The surface this antibody Fv covers on MacB, a macrolide export ATP-binding/permease protein from Enterobacterales, is mostly helices and loops, with hydrophobic patches set among charged side chains. Every structure and binding change described here is a computer prediction, and none has been measured.

Target: MINLHIREKKFRDKTILIDTSMEIMEGGFYIITGPSGVGKSSLLNIIGLLDGDFFGDYIFYGEKICSCDRNKMQELRRLYFGYVFQDSLINERQDLTRNTLCSVEYSKQKDKKKNVDQLLSMVGLHFKNGCSSVLSGGEKQRLALARALIKQPKILLADEPTASLDRENKKVIMNILNSFNNDGGTIIMVTHDFELITNNMEVITLNNC

Starting binder: VH: QVQLQESGPGLVKPSETLSLTCTVSGFSVSNNAWHWVRQAPGKGLEWLGVIRGLGLTNYNTPFTSRLTISVDTSKNQFSLKLSSVTAADTAVYYCARQSAPGLDHWGQGTLVTVSS VL: EIVLTQSPDFQSVTPKEKVTITCRASQSVGYDLHWYQQKPDQSPKLLIKHVSTLQSGIPSRFSGSGSGTDFTLTINSLEAEDAATYYCQQDLSYPRTFGQGTKLEIK

Predicted structure:
């Protein structure tokens, strides 16, 4: 699916990744670990085609992706990737349906509305009323996961998706992630919560430069 | 070995509900995605729908009001119900598994005839 | 909905010859284009996924190529057992769609 070789990645003139390679297989569940500040989020953004500013090669299904081809990168992001960040980025002034649909192209949003109730039920929010501002942090994160899933991605990127969540909300998030992976979805997750790692997951450990 | 087997009535009257069951062996129906595909006599393949984990479904556009796909984990089965059938619904019905992109295992198919 | 159009609808071919079947999508399917073989009175069988990846047990005479909207299935040296109907299928988006099929017969 993805073959990535990073010869060098810099942030503010400091090299944060050097000679980093990985192969992402379809249906894999990958965990990126390592010390704070080692470049885990930078690696995730490179994998997700959110950041093309590195020296190296990115190969997607056998085709080399040039960071200079912004249209191609945007097309692949739209077609293949869903994103869940530690900060849910929920618009608290909008309702649950609107927050869920914001990742969907405007022309397709009407067609997706029937799926919203299924996804809100899946994340345990179908009984919640009104604006998203009444949601807890864990509920906002579950809504962010529904937002990522409504576009039906093949690859889900999760950056600390359970950080700052209680045990119950961690279980809900992980159940949904495992269900996505069990359905054949590919996951790359950054976490330092080692109790979440199971035998079906491949751990990729980053080291300081 | 993963095996899929369709079962149900071979004859259904117009306006009634076509009901089929796919029995899965060698693998848990709780994992992966489970599809229904049909083929009218002498025609090509037509995708009907899928059920995924946590009960998520997607149906082909012409069938969204008539089609229900469901899972029974206790019997390791998934099912198709197609309401208000007509002669145009006469086809061989296949169940299929998706473990990665692509339908990697198929049932043998069962012919359902819609006739008075 | 993404429409897949195959060409030809039917082809009668001599053994050992090269056969090419095309599939055109109404909009880009990226790399999510798969090929199935259906022999008479049998269920479909996955041949090739993601344009070019042969499935286990599929003879190397089968190959796939293309990207975006234009895709090709090639049989480099046709065997008698290859007489079947071939379908392309996309699963980039819902609804999943199949091409109308290409029937190959042996002369």
């Amino acid at each position: 699916m993805i073959n990535l070789h990073i010869r060098e990645k810099k942030f503010r003139d400091k090299t944060i990744l050097i000679d980093t390679s990985m192969e992402i297989m379809e249906g894999g569940f990958y965990i990126i670990t390592g010390p704070s500040g080692v470049g885990k989020s930078s690696l995730l953004n490179i994998i997700g085609l959110l950041d093309g500013d590195f020296f190296g090669d990115y190969i997607f299904y056998g085709e080399k992706i040039c960071s200079c081809d912004r249209n191609k990168m945007q097309e692949l992001r739209r077609l293949y990737f869903g994103y869940v960040f530690q900060d849910s980025l929920i618009n608290e002034r909008q309702d649950l349906t609107r927050n869920t649909l914001c990742s969907v192209e405007y022309s397709k949003q009407k067609d997706k509305k029937k799926n919203v109730d299924q996804l809100l039920s899946m994340v345990g929010l179908h009984f919640k009323n009104g604006c998203s501002s009444v949601l807890s942090g864990g509920e906002k994160q579950r809504l962010a996961l529904a937002r990522a899933l409504i576009k039906q991605p093949k690859i889900l990127l999760a950056d600390e998706p359970t950080a700052s969540l209680d045990r119950e909300n961690k279980k809900v998030i992980m159940n949904i992630l495992n269900s996505f992976n069990n359905d054949g979805g590919t996951i790359i997750m950054v976490t330092h919560d080692f109790e979440l790692i199971t035998n079906n997951m491949e751990v990729i450990t980053l080291n300081n430069c | 070995q993963v095996q899929l087997q369709e079962s149900g009535p071979g004859l259904v009257k117009p306006s009634e509900t076509l009901s089929l069951t796919c029995t899965v062996s060698g693998f848990s129906v709780s994992n992966n995605a489970w599809h229904w595909v049909r083929q009218a006599p002498g025609k090509g393949l037509e995708w009907l729908g899928v059920i995924r984990g946590l009960g998520l479904t997607n149906y082909n556009t012409p069938f969204t009001s008539r089609l229900t796909i469901s899972v029974d984990t206790s019997k390791n089965q998934f099912s198709l119900k197609l309401s208000s059938v007509t002669a145009a619904d006469t086809a061989v019905y296949y169940c299929a598994r998706q473990s990665a992109p692509g339908l990697d295992h198929w049932g043998q198919g069962t012919l359902v005839t819609v006739s008075s | 909905e993404i429409v897949l159009t195959q060409s030809p609808d039917f082809q009668s071919v001599t053994p050992k010859e090269k056969v090419t079947i095309t599939c055109r999508a109404s909009q880009s399917v990226g790399y999510d284009l798969h090929w199935y073989q259906q022999k008479p009175d049998q269920s479909p069988k996955l041949l090739i996924k993601h344009v070019s990846t042969l499935q286990s047990g599929i003879p190397s005479r089968f190959s796939g190529s293309g990207s975006g909207t234009d895709f090709t299935l090639t049989i480099n040296s046709l065997e008698a057992e290859d007489a079947a109907t071939y379908y392309c299928q996309q699963d980039l988006s819902y609804p999943r769609t199949f091409g109308q099929g290409t029937k190959l017969e042996i002369k």

Numbering is sequential along each chain. Binder residues are labelled heavy or light, and each mutant is built on the incumbent, the best design so far.

## Heavy Ala33 to Arg

Let's talk about heavy Ala33 to Arg, in CDR-H1. It is predicted to hurt binding. Alanine only grazes target Asp183, while arginine rests against it and hydrogen-bonds to its backbone. However, light Leu92 loses touch with target Tyr80, which may outweigh the gain.

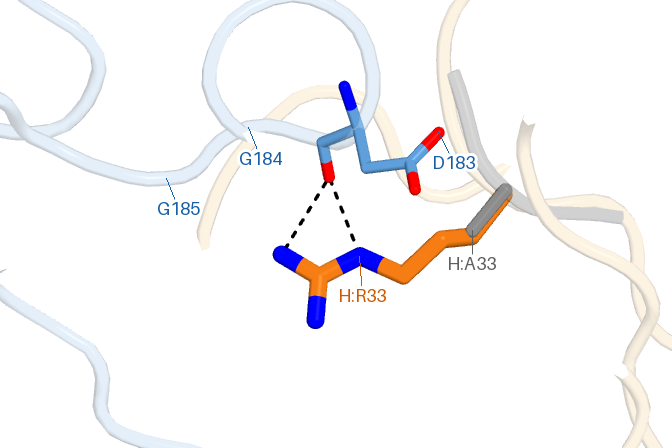
Heavy Ala33 (gray) to Arg (orange), with target Asp183, Gly184 and Gly185 in blue. Only one of the repeated predictions is pictured each time, with dashes for its possible hydrogen bonds; the discussion ignores those that don't recur across predictions.

## Light Lys49 to Arg, Tyr94 to Gln

With light Lys49 to Arg and light Tyr94 to Gln, the modelled interaction loses much of the incumbent's strength. The framework lysine forms a salt bridge with target Glu26, and the CDR-L3 tyrosine meets target Gln152. The mutant cannot be placed reliably, and neither change can be singled out.

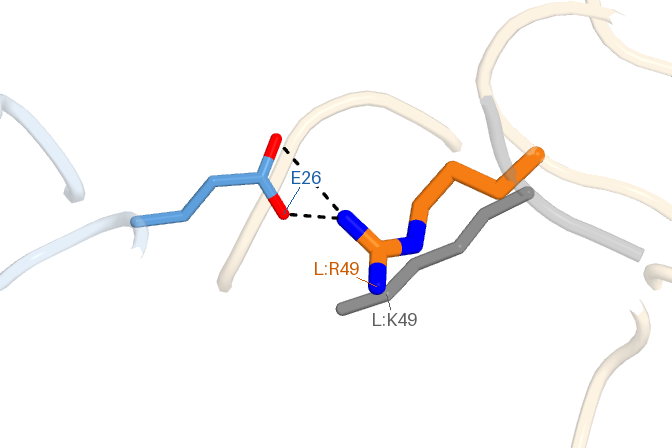
Light Lys49 to Arg, beside target Glu26.

## Light Gly30 to Leu

Light Gly30 to Leu, in CDR-L1, is computed to enhance affinity. Glycine hardly reaches target Tyr80, whereas leucine lies against Glu75, Leu79 and Tyr80, probably burying exposed hydrophobic surface on that helix. Although heavy Leu56 loses contact with target Met122, this becomes the incumbent.

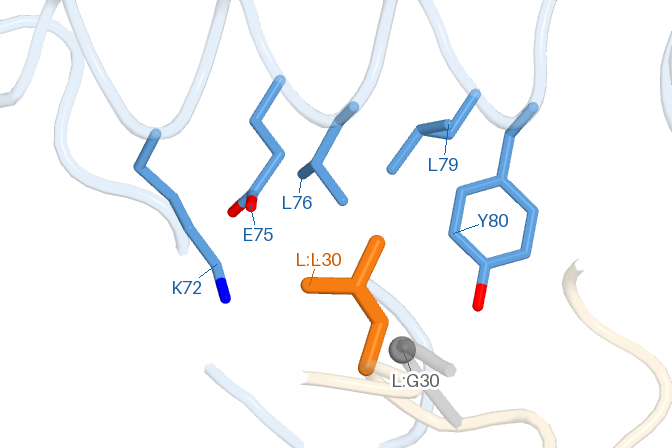
Light Gly30 to Leu, with target Glu75, Leu79 and Tyr80.

## Light Leu30 to Ile

In the light Leu30 to Ile mutant, the predicted hold is weaker. Isoleucine trades target Glu75 for Leu76, and neighbouring light Tyr31 loses its backbone hydrogen bond and packing with target Tyr80. Branching closer to the backbone may disturb the loop, so leucine stays.

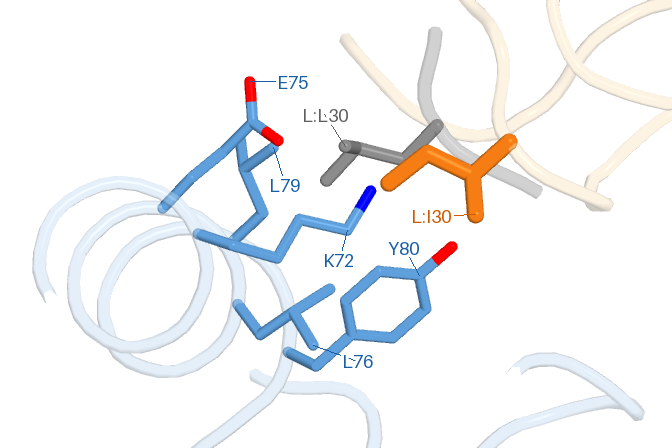
Light Leu30 to Ile, with target Glu75, Leu76, Leu79 and Tyr80.

## Heavy Gly55 to Pro

If heavy Gly55 becomes Pro, in CDR-H2, the antibody is expected to bind about equally well. A backbone hydrogen bond to target Gln118 gives way to packing against Gln118 and Met122. Heavy Leu54 gains contacts while light Tyr94 leaves target Gln152. The effects seem to cancel, and glycine is kept.

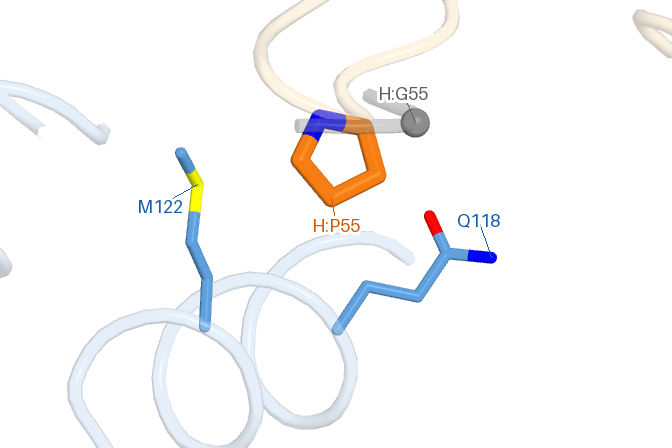
Heavy Gly55 to Pro, near target Gln118 and Met122.

## Heavy Leu56 to Asp

The prediction is that heavy Leu56 to Asp greatly weakens binding. This CDR-H2 leucine sits against Asn115 and Leu119 on a target helix. With aspartate, no convincing complex emerges, plausibly because a charge is costly to bury there.

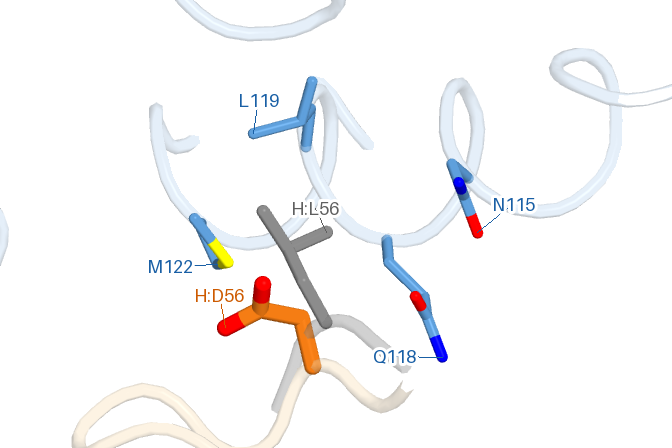
Heavy Leu56 to Asp, with target Asn115, Gln118, Leu119 and Met122.

## Heavy Leu56 to Ser

Consider heavy Leu56 to Ser. It is predicted to hurt binding badly, leaving the antibody's placement uncertain. Serine is uncharged, so charge alone cannot explain both results. More likely, neither small polar residue replaces leucine's hydrophobic bulk against target Leu119.

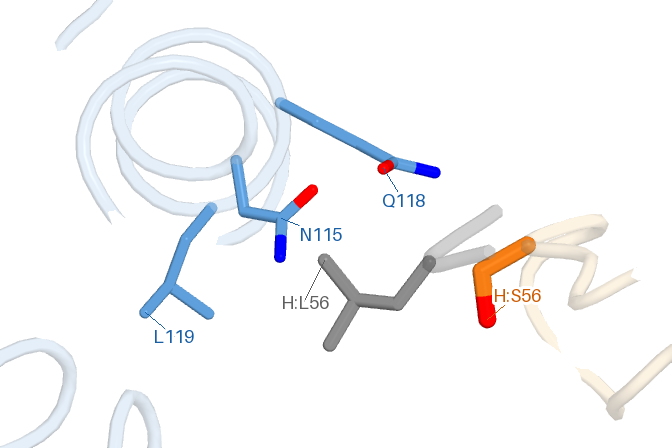
Heavy Leu56 to Ser, with target Asn115, Gln118 and Leu119.

## Light Asp32 to Glu

With light Asp32 to Glu, in CDR-L1, the modelled interaction gains strength, giving a new incumbent. Both acids hydrogen-bond to target Tyr80 and form a salt bridge with Lys154, so local contacts do not explain it. The longer side chain may let the Fv settle differently: heavy Leu54, Leu56 and Tyr59 gain contacts with target Gln118, Gln152 and Lys114 respectively, though heavy Leu54 leaves target Met122.

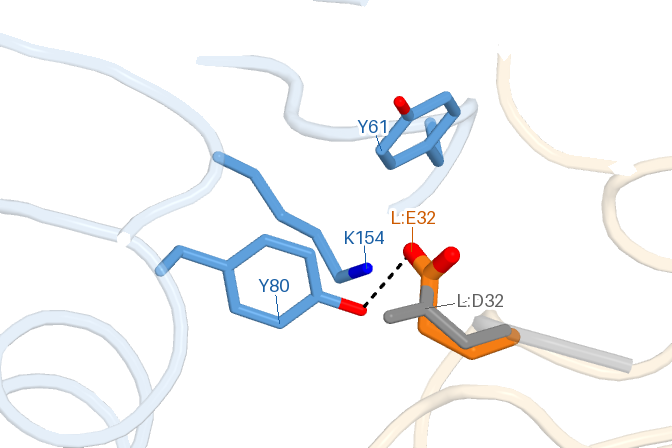
Light Asp32 to Glu, with target Tyr61, Tyr80 and Lys154.

## Heavy Asn32 to Leu

Heavy Asn32 to Leu, in CDR-H1, is computed to reduce affinity. Asparagine's side chain hydrogen-bonds to the backbone of target Asn182, where leucine can bond only through its own backbone. Heavy Asn31 and Arg52 also lose polar links to target Asn182 and Asp183, suggesting the amide supports a wider network.

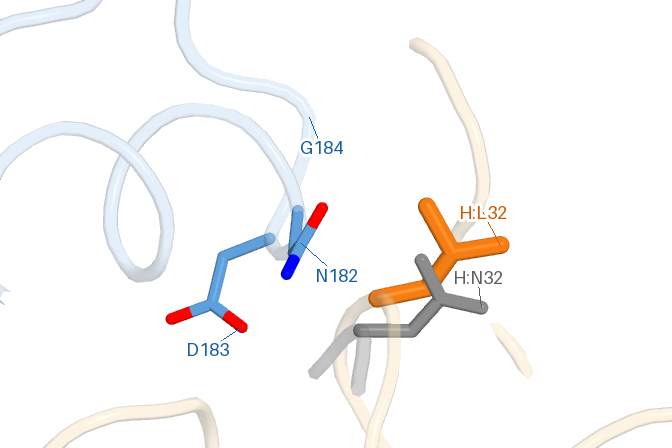
Heavy Asn32 to Leu, beside target Asn182, Asp183 and Gly184.

## Heavy Arg52 to Asn, Ala100 to Leu

With heavy Arg52 to Asn and heavy Ala100 to Leu, the predicted hold is stronger, and both carry forward. In CDR-H2, asparagine still touches target Asp183 but gives up the salt bridge. In CDR-H3, leucine reaches target Glu26, where alanine has no steady contact. The added packing may help, but the credit cannot be divided.

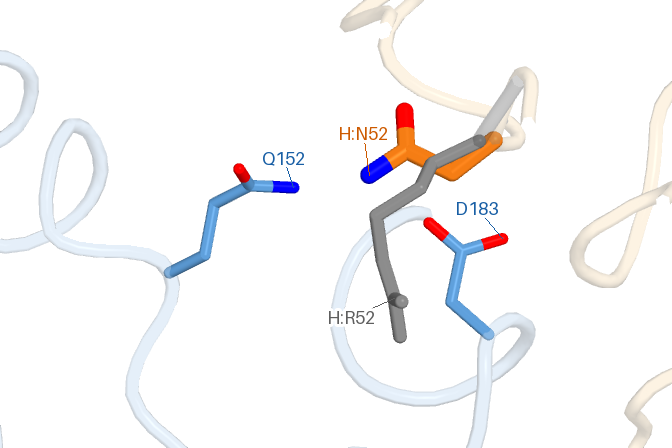
Heavy Arg52 to Asn, with target Gln152 and Asp183.

## Heavy Leu56 to His, light His50 to Tyr

If heavy Leu56 becomes His and light His50 becomes Tyr, binding is expected to be far worse. No dependable bound arrangement appears. The mutant replaces both the leucine against target Leu119 and a CDR-L2 histidine that hydrogen-bonds to target Glu26 and Tyr61. Either loss could be responsible.

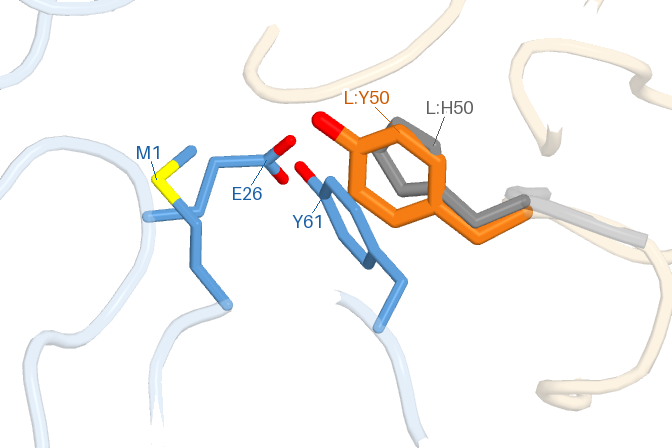
Light His50 to Tyr, overlaid on the earlier design's pose, with target Glu26 and Tyr61.

## Heavy Gly53 to Arg, Leu56 to Ser

The prediction is that heavy Gly53 to Arg with heavy Leu56 to Ser sharply weakens binding. The complex cannot be modelled with confidence. Arginine might crowd the spot where glycine's backbone bonds to target Asp183, but the serine was already damaging alone.

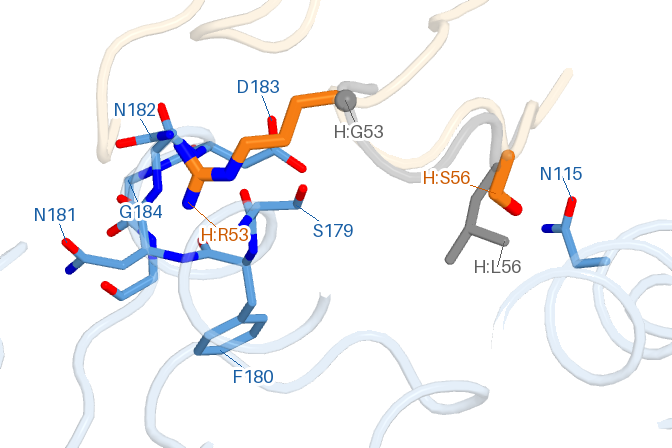
Heavy Gly53 to Arg and Leu56 to Ser, overlaid on the earlier design's pose, with target Asn115 and Asp183.

## Heavy Gly53 to Pro, Asn58 to Ser

Let's take heavy Gly53 to Pro with heavy Asn58 to Ser. This CDR-H2 pair is predicted to hurt binding severely. Proline, lacking a backbone NH, touches target Asp183 without glycine's hydrogen bond. Serine keeps the bond to target Gln152 but drops Lys112. Despite gains elsewhere, heavy Asn31 and Asn32 lose bonds to target Asn182. Either change may contribute.

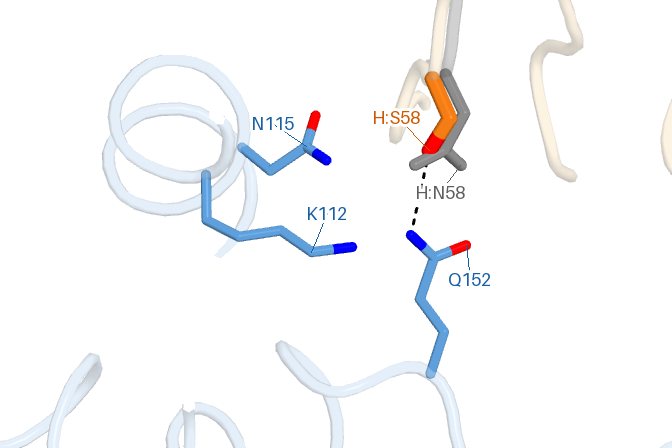
Heavy Asn58 to Ser, with target Lys112, Asn115 and Gln152.

## Light Tyr94 to Arg

With light Tyr94 to Arg, the modelled interaction loses a great deal of strength. The incumbent's tyrosine only brushes target Gln152. Arginine hydrogen-bonds to it, but brings positive charge near target Lys112. Repulsion may shift the Fv, since CDR-H1 loses bonds to target Asn182 and Asp183.

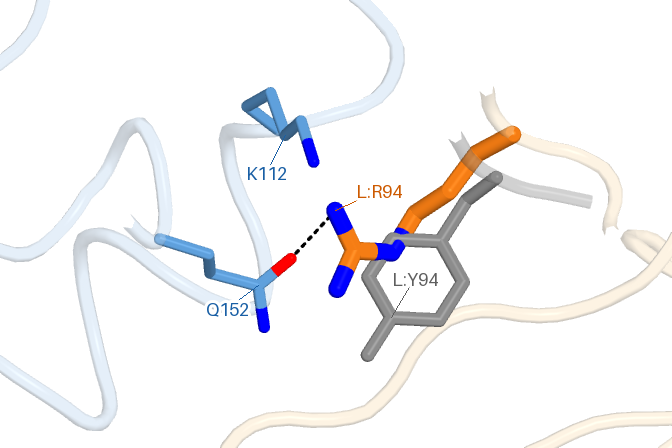
Light Tyr94 to Arg, near target Lys112 and Gln152.

## Heavy Leu100 to Arg, light Glu32 to Phe

Heavy Leu100 to Arg with light Glu32 to Phe is computed to reduce affinity steeply. Arginine leaves target Glu26 for Gly27, Asn181 and Gly184. Phenylalanine forfeits the hydrogen bond to target Tyr80 and the salt bridge to Lys154, and CDR-H1 loosens from target Asn182. The new contacts apparently cannot repay these combined losses.

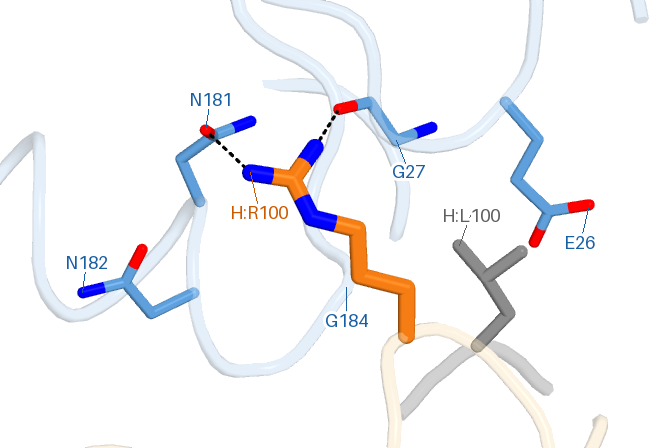
Heavy Leu100 to Arg, with target Glu26, Gly27, Asn181 and Gly184.

## Heavy Leu54 to Lys, Asn58 to Asp

With heavy Leu54 to Lys and heavy Asn58 to Asp, the predicted hold is far weaker. No trustworthy placement results. The leucine nestles among target Met122, Ile176 and Ser179, a largely hydrophobic site that probably disfavours lysine. Replacing the asparagine bonded to target Lys112 and Gln152 may also matter.

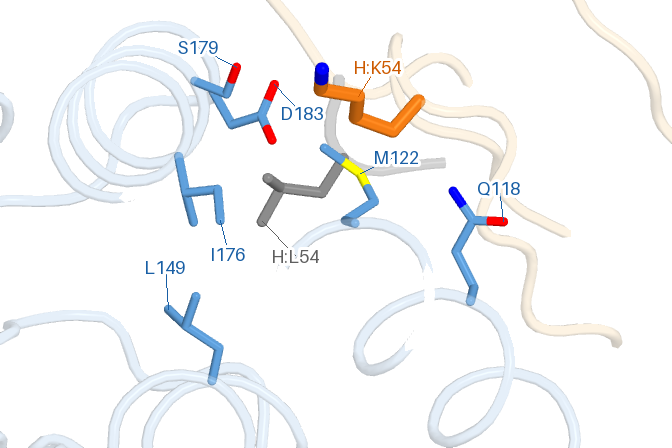
Heavy Leu54 to Lys, overlaid on the earlier design's pose, with target Met122, Ile176 and Ser179.

## What this surface wants

The best design carries heavy Arg52 to Asn, heavy Ala100 to Leu, light Gly30 to Leu and light Asp32 to Glu. It is predicted to bind far better than the start, with a confidently modelled interface.

Final binder: VH: QVQLQESGPGLVKPSETLSLTCTVSGFSVSNNAWHWVRQAPGKGLEWLGVINGLGLTNYNTPFTSRLTISVDTSKNQFSLKLSSVTAADTAVYYCARQSLPGLDHWGQGTLVTVSS VL: EIVLTQSPDFQSVTPKEKVTITCRASQSVLYELHWYQQKPDQSPKLLIKHVSTLQSGIPSRFSGSGSGTDFTLTINSLEAEDAATYYCQQDLSYPRTFGQGTKLEIK

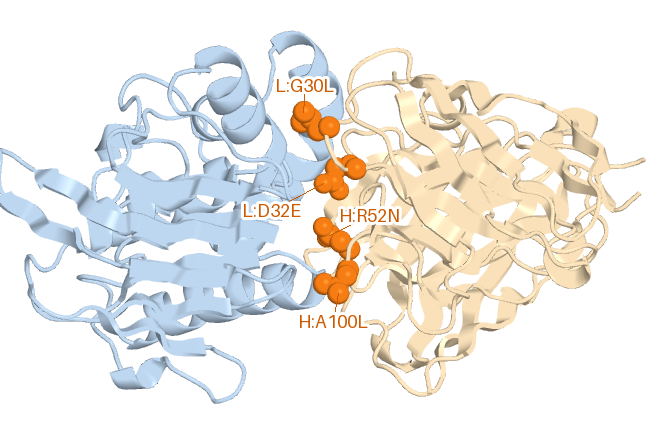
The final complex, with the target pale blue, the binder pale orange and changed side chains as orange spheres.

The predictions favour leucines against the target's helices: light 30 by Leu79 and Tyr80, heavy 56 by Leu119 and, less certainly, heavy 54 by Met122 and Ile176. They also favour heavy Asn52 with Leu100, a gain seen only as a pair.

Around these, they favour well-placed polar groups, especially light Glu32 facing target Tyr80 and Lys154, and heavy Asn32 facing target Asn182. Heavy Gly53 and Asn58, and light Lys49 and His50, look worth keeping, though each was changed only in combination.

They disfavour small polar residues at heavy 56, isoleucine at light 30, and arginine at heavy 33 or light 94. Both arginines add a hydrogen bond yet lower predicted affinity, so a new contact is best judged alongside what the rest of the interface loses.